# Fitting a minibinder to a phage cytoskeletal protein

The binder covers a patch made mostly of loops, with a stretch of strand at one edge, on a polymer-forming cytoskeletal protein from Caudoviricetes. The loops present glycine, serine, threonine and methionine, among other residues, while the strand carries isoleucine and arginine. Our binder has 70 residues and meets this surface with two helices and the loop between them. Nothing here is measured in a laboratory: every structure and binding effect is a computed prediction.

Target sequence: MTSIDSYVQEAGTIDDNVNVVDGGSLVLGGMITGTLVVHQGGNATVNGMVSHLHVLSGGSAELAGTCTGTVTNEGNLRVVGVVSGSLTTAEGAHTSIAAGAIVDGRRH

Starting binder: VSFDDLNPRDKLLFYLLENYIRQGLSSPNEFEIFVKLVFKGLKSKGSTMTKEQVKKRLEELMPLVKEMLA

Each variant makes one change to the incumbent, the best design up to that point, and is compared with it. Changes always refer to binder residues.

## The leucines of the two helices

Is L37F likely to strengthen binding?

Prediction: No, it probably weakens it. In the second helix, binder L37 rests against target T33, M49 and T68, and its backbone forms a hydrogen bond to T68. Phenylalanine is also hydrophobic, but its rigid ring may be harder to accommodate. The variant has no reliably modelled position on the target, so that explanation is tentative.

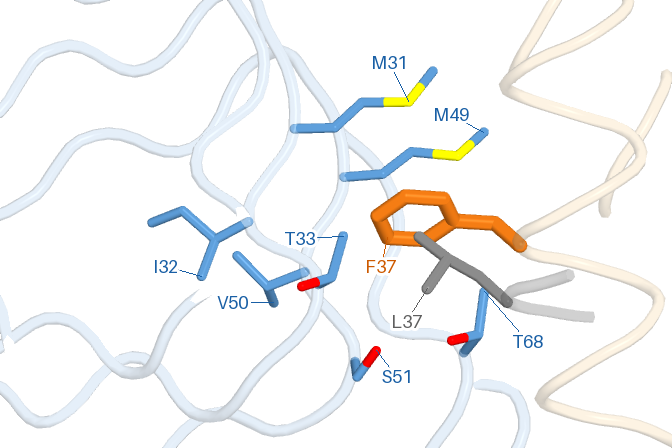
Close-up of L37F near target T33, M49 and T68, with the old side chain in gray, the new one in orange and target residues in blue. Here and below, any dashes link polar atoms that lie close in one sampled model; the text counts only contacts that most of the models share.

Does the L12F variant gain or lose affinity for the target?

Prediction: It loses affinity. Binder L12, in the first helix, lies against target S84. A larger side chain might crowd this spot, but the modelled complex is too uncertain to show what the ring does.

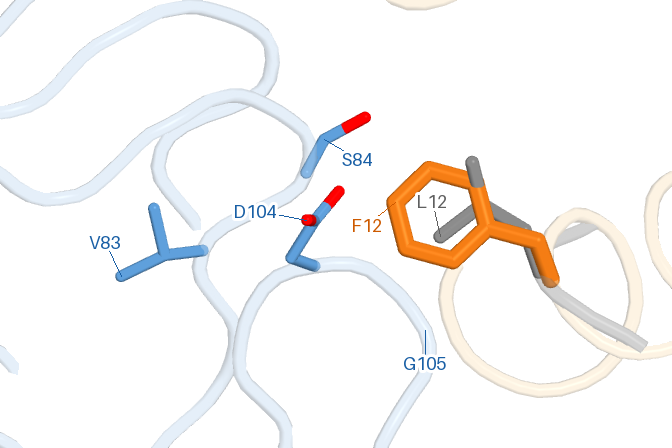
The L12F change beside target V83, S84, D104 and G105.

Say we engineer L16K into the binder. Gain, loss, or no real change in binding?

Prediction: A large loss. Binder L16 sits one helical turn from L12 and also touches target S84. Lysine brings a positive charge, which is costly to shield from water without a partner. That is a plausible cause, though no dependable binding arrangement emerges to check it against.

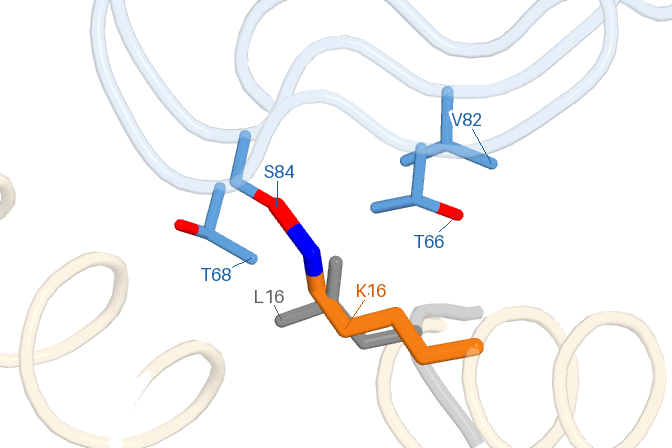
The L16K change among target T66, T68, V82 and S84.

Is the L37H variant worse at binding than the incumbent?

Prediction: Yes, much worse. Histidine puts a polar ring where leucine meets target T33, M49 and T68. Its placement cannot be trusted, so there are no new contacts to read. Taken with L37F, the result suggests that rings suit this site poorly. The starting design remains the incumbent.

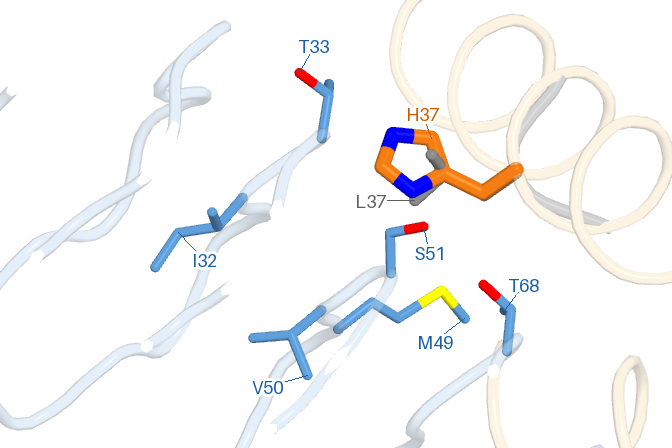
The L37H variant laid onto the earlier design's pose, near target T33, M49 and T68.

## The connecting loop and second helix

Is L25F likely to strengthen binding?

Prediction: Yes, and by a wide margin. From the loop between the helices, binder L25 reaches only target M31. Phenylalanine keeps that contact and spreads onto target G30 and G48, while binder E30 loses touch with M31. Glycines have no side chain, so they leave backbone exposed for a flat ring to lie on, which probably explains the gain. L25F is carried forward.

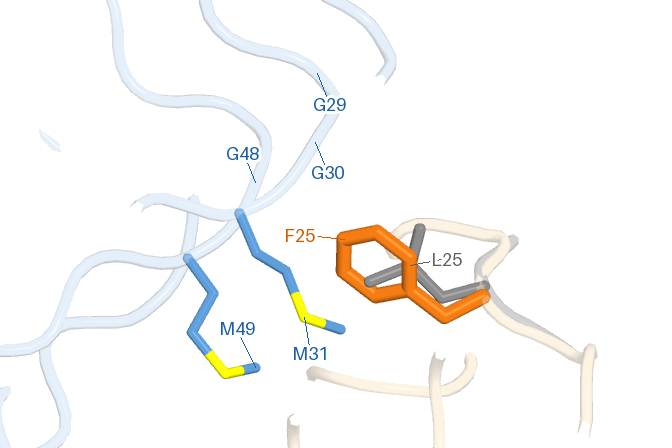
The L25F change with target G30, M31, G48 and M49.

Does the L37M variant gain or lose affinity for the target?

Prediction: It gains affinity. Methionine preserves leucine's packing against target T33, M49 and T68 and extends it to M31, V50 and S51. Unbranched and flexible, it can presumably follow the surface in a way that leucine and the rings cannot. The incumbent now carries L25F and L37M.

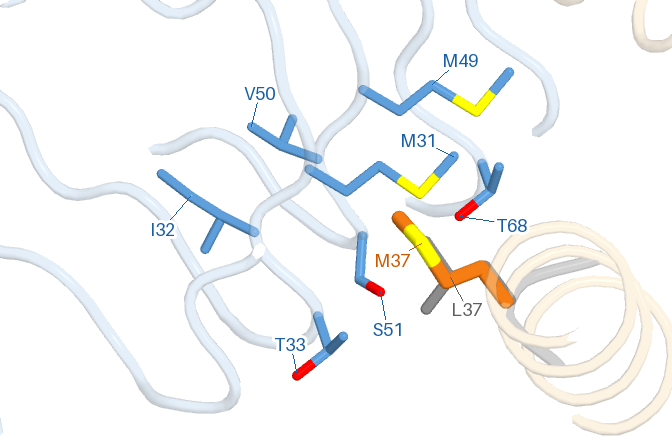
The L37M change with target M31, T33, M49, V50, S51 and T68.

Suppose we now introduce M37F. Gain, loss, or no real change in binding?

Prediction: A large loss. The ring touches everything the methionine does, plus target I32. However, binder Y20, which in the incumbent leans on target M31 and M49, loses both. The rigid ring seems to make room for itself at a neighbor's expense. Phenylalanine at this position has now fared poorly in two different backgrounds, and M37 stays.

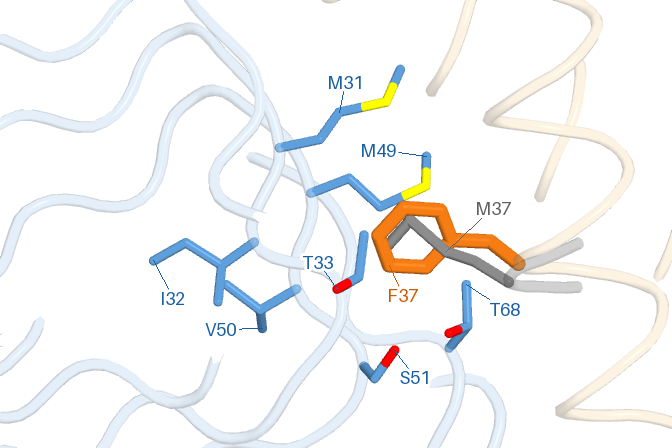
The M37F change with target M31, I32, T33, M49 and T68.

Is the I33T variant worse at binding than the incumbent?

Prediction: No, they are comparable. Binder I33, in the second helix, touches target T13 and M31. The smaller, more polar threonine still reaches M31 but no longer T13, which suggests that the T13 contact contributes little. With no clear advantage to the change, the incumbent keeps I33.

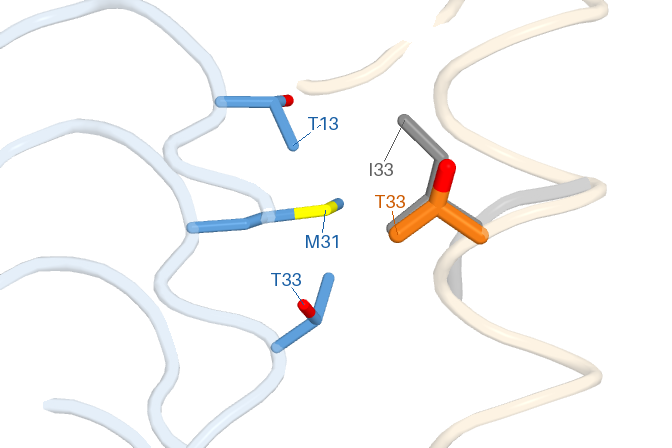
The I33T change next to target T13, M31 and T33.

## Polar positions in and before the first helix

Is N19P likely to strengthen binding?

Prediction: No, it probably weakens it. Binder N19 forms hydrogen bonds to target T66 and the backbone of G65, and it brushes target V82. Proline retains only the V82 contact. Binder Q23 picks up a hydrogen bond to the backbone of target G29, apparently without making up the difference. Proline also lacks the backbone NH that a helix relies on, so the cost may come from a disturbed helix as well as lost polar contacts.

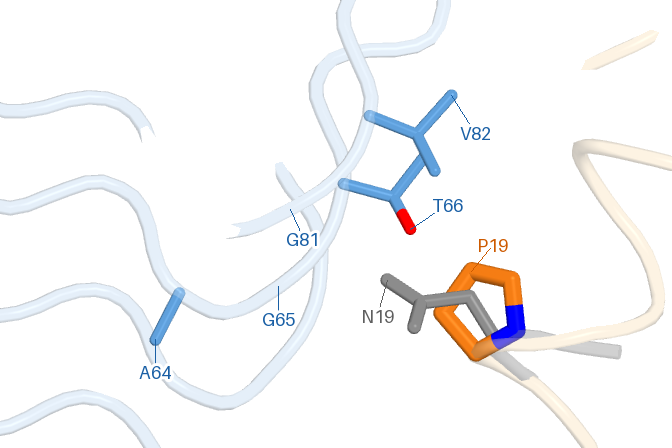
The N19P change near target G65, T66 and V82.

Does the N19S variant gain or lose affinity for the target?

Prediction: It gains affinity. Serine gives up asparagine's contacts with target G65 and V82 but holds the hydrogen bond to T66. Set beside proline, which keeps V82 and loses T66, this points to T66 as the more useful partner. The contacts alone do not explain why serine beats asparagine, though a shorter side chain may fit more easily. N19S joins L25F and L37M in the incumbent.

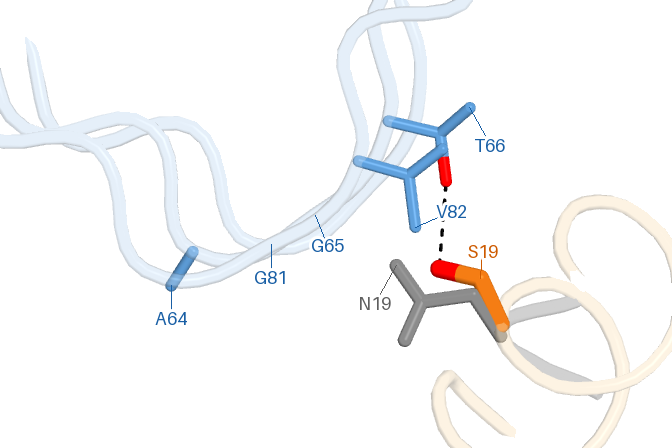
The N19S change near target G65, T66 and V82.

Say we engineer D5G into the binder. Gain, loss, or no real change in binding?

Prediction: No real change. Binder position 5 lies in the loop before the first helix, and neither aspartate nor glycine makes a lasting contact with the target. Removing a charge here appears to matter little, and D5 is retained.

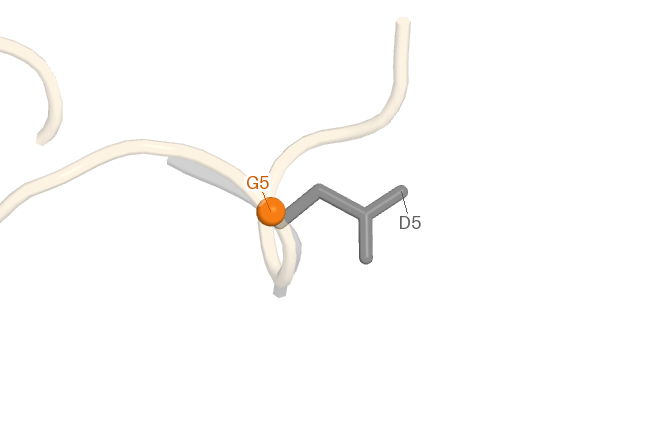
Close-up of D5G, with no target residue near enough to be drawn.

Is the E18I variant worse at binding than the incumbent?

Prediction: Yes, worse. Binder E18, in the first helix, forms a salt bridge with R107 on the target's strand. Isoleucine cannot pair with that positive charge and finds no stable contact in its place. Unlike D5, this acidic residue has a partner on the target, which is probably why removing it has a cost. E18 stays.

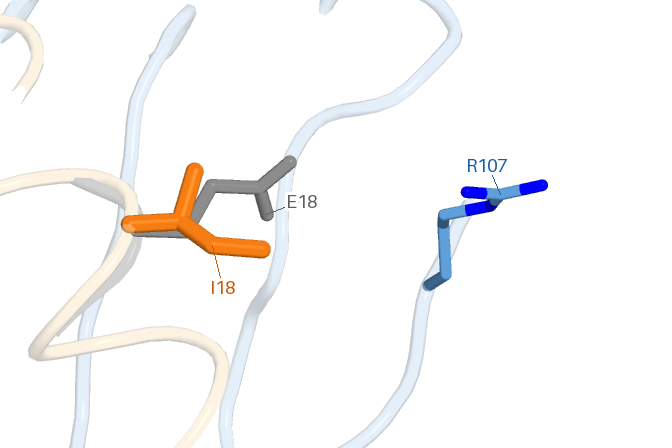
The E18I change opposite target R107.

## Aromatic residues around the target's methionines

Is F25W likely to strengthen binding?

Prediction: No, it probably weakens it. By this stage binder F25 covers target G30, M31, G48 and M49, and tryptophan covers the same residues. The differences lie nearby. Binder Y20 loses target M31, and binder Q23 stops packing against target G48 and M49. In exchange, Q23 bonds to the backbone of target N47 and binder E30 returns to M31. The larger ring appears to unsettle its neighbors without reaching any new target residue, and F25 is kept.

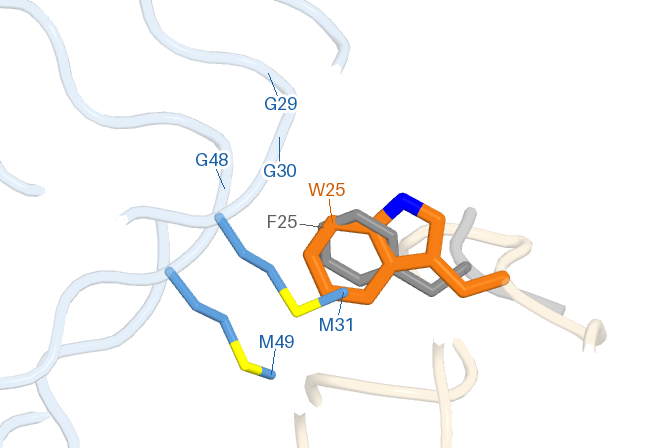
The F25W change over target G30, M31, G48 and M49.

Does the F34W variant gain or lose affinity for the target?

Prediction: It loses a great deal of affinity. Binder F34, in the second helix, sits against target M49. Tryptophan adds target M31, which binder E30 also touches in this variant. Meanwhile binder Y20 parts from M31, and binder Q23 loses the hydrogen bond it makes to target T66 in the incumbent. As with M37F and F25W, extra bulk coincides with Y20 leaving M31, suggesting that this region is already full. F34 remains.

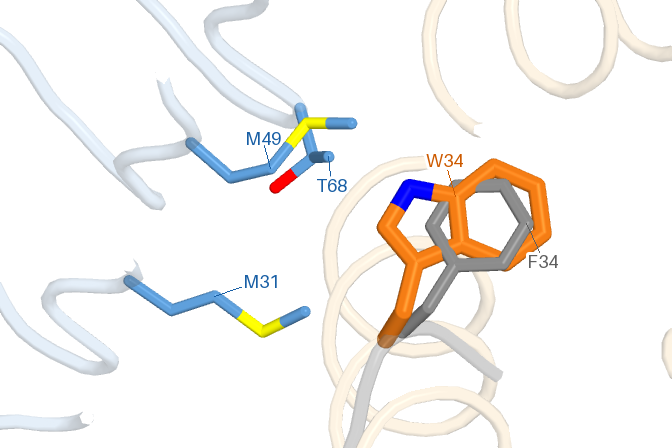
The F34W change with target M31, M49 and T68.

## The first helix beside target I102 and S84

Suppose we put Y15M into the binder. Gain, loss, or no real change in binding?

Prediction: A large loss. Binder Y15 lies against I102 on the target's strand. Methionine touches both I102 and G105, and binder K45 gains a salt bridge to target D104, so the contacts do not account for the drop. One possibility is that this site needs the broad, rigid face of an aromatic ring. The change is not adopted.

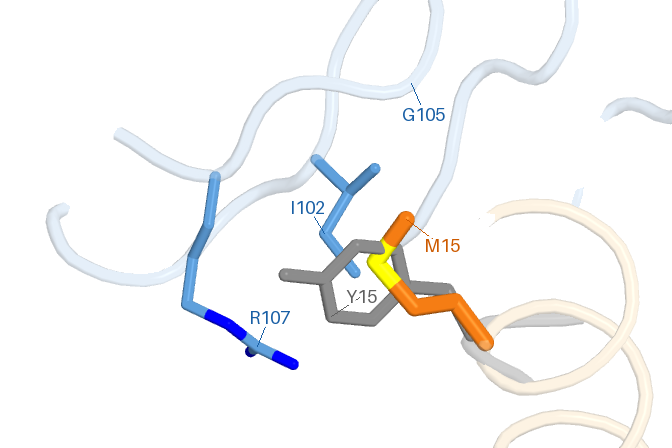
The Y15M change beside target I102, G105 and R107.

Is the L16Y variant worse at binding than the incumbent?

Prediction: Yes, far worse. Where leucine touches only target S84, tyrosine also reaches T66 and T68 and forms a hydrogen bond to S84. Farther along the helix, however, binder Q23 loses its packing on target G48 and M49 and its hydrogen bond to T66. The ring may be shifting the helix out of place. Both lysine and tyrosine are longer and more polar than leucine, so the site appears to prefer a compact hydrophobic residue. L16 stays.

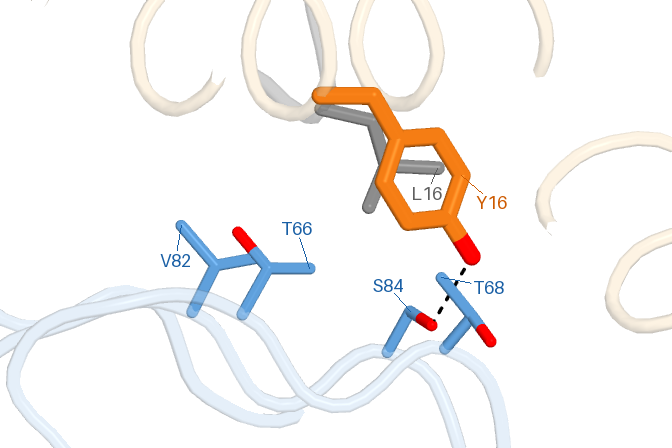
The L16Y change among target T66, T68, V82 and S84.

Is Y15W likely to strengthen binding?

Prediction: Yes, likely. Tryptophan keeps tyrosine's contact with target I102 and extends across G105 and R106. Methionine also reaches G105 yet fares much worse, so that contact alone is unlikely to be the reason. A wide aromatic face that stretches as far as R106 is the more plausible explanation. Y15W is carried forward.

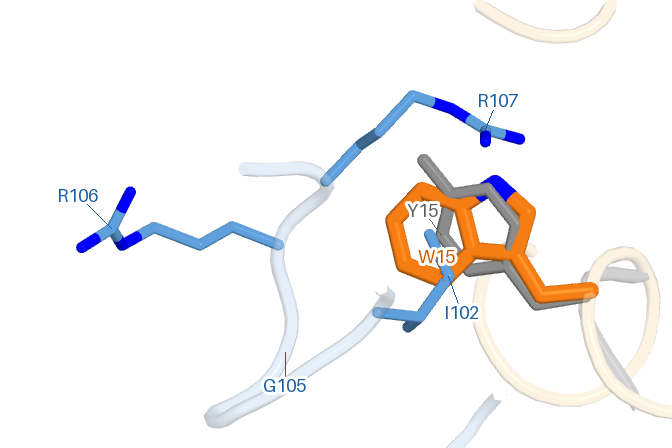
The Y15W change with target I102, G105, R106 and R107.

## The interface as a whole

The best design overall combines Y15W, N19S, L25F and L37M. It is predicted to bind far better than the starting design, and its interface is modelled with confidence.

Final binder: VSFDDLNPRDKLLFWLLESYIRQGFSSPNEFEIFVKMVFKGLKSKGSTMTKEQVKKRLEELMPLVKEMLA

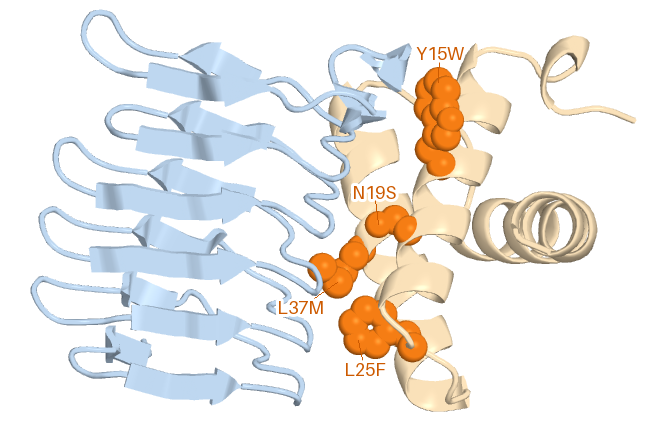
The whole final complex, with the target in pale blue, the binder in pale orange and the side chains that differ from the start as orange spheres.

The predictions favor close, largely hydrophobic packing around target M31 and M49. On the binder, that means phenylalanine at 25 to cover the neighboring glycines, flexible methionine at 37, and phenylalanine at 34, with room left for Y20 and Q23. Those last two are never changed themselves, but one or both lose contacts in several variants predicted to bind more weakly.

Along the binder's first helix, the predictions favor tryptophan at 15 against target I102, G105 and R106, and leucines at 12 and 16 beside target S84. They also favor an acidic residue at 18 to pair with target R107, and a small hydrogen-bonding serine at 19 for target T66. Binder positions 5 and 33 look more tolerant, on the evidence of one change each.

The changes to avoid, by these predictions, are rings at binder positions 12, 16 and 37, tryptophan at 25 or 34, lysine at 16, proline at 19, and loss of the ring at 15 or the charge at 18. On this surface, a side chain that touches more of the target can still lower predicted affinity, especially when its neighbors lose their own contacts.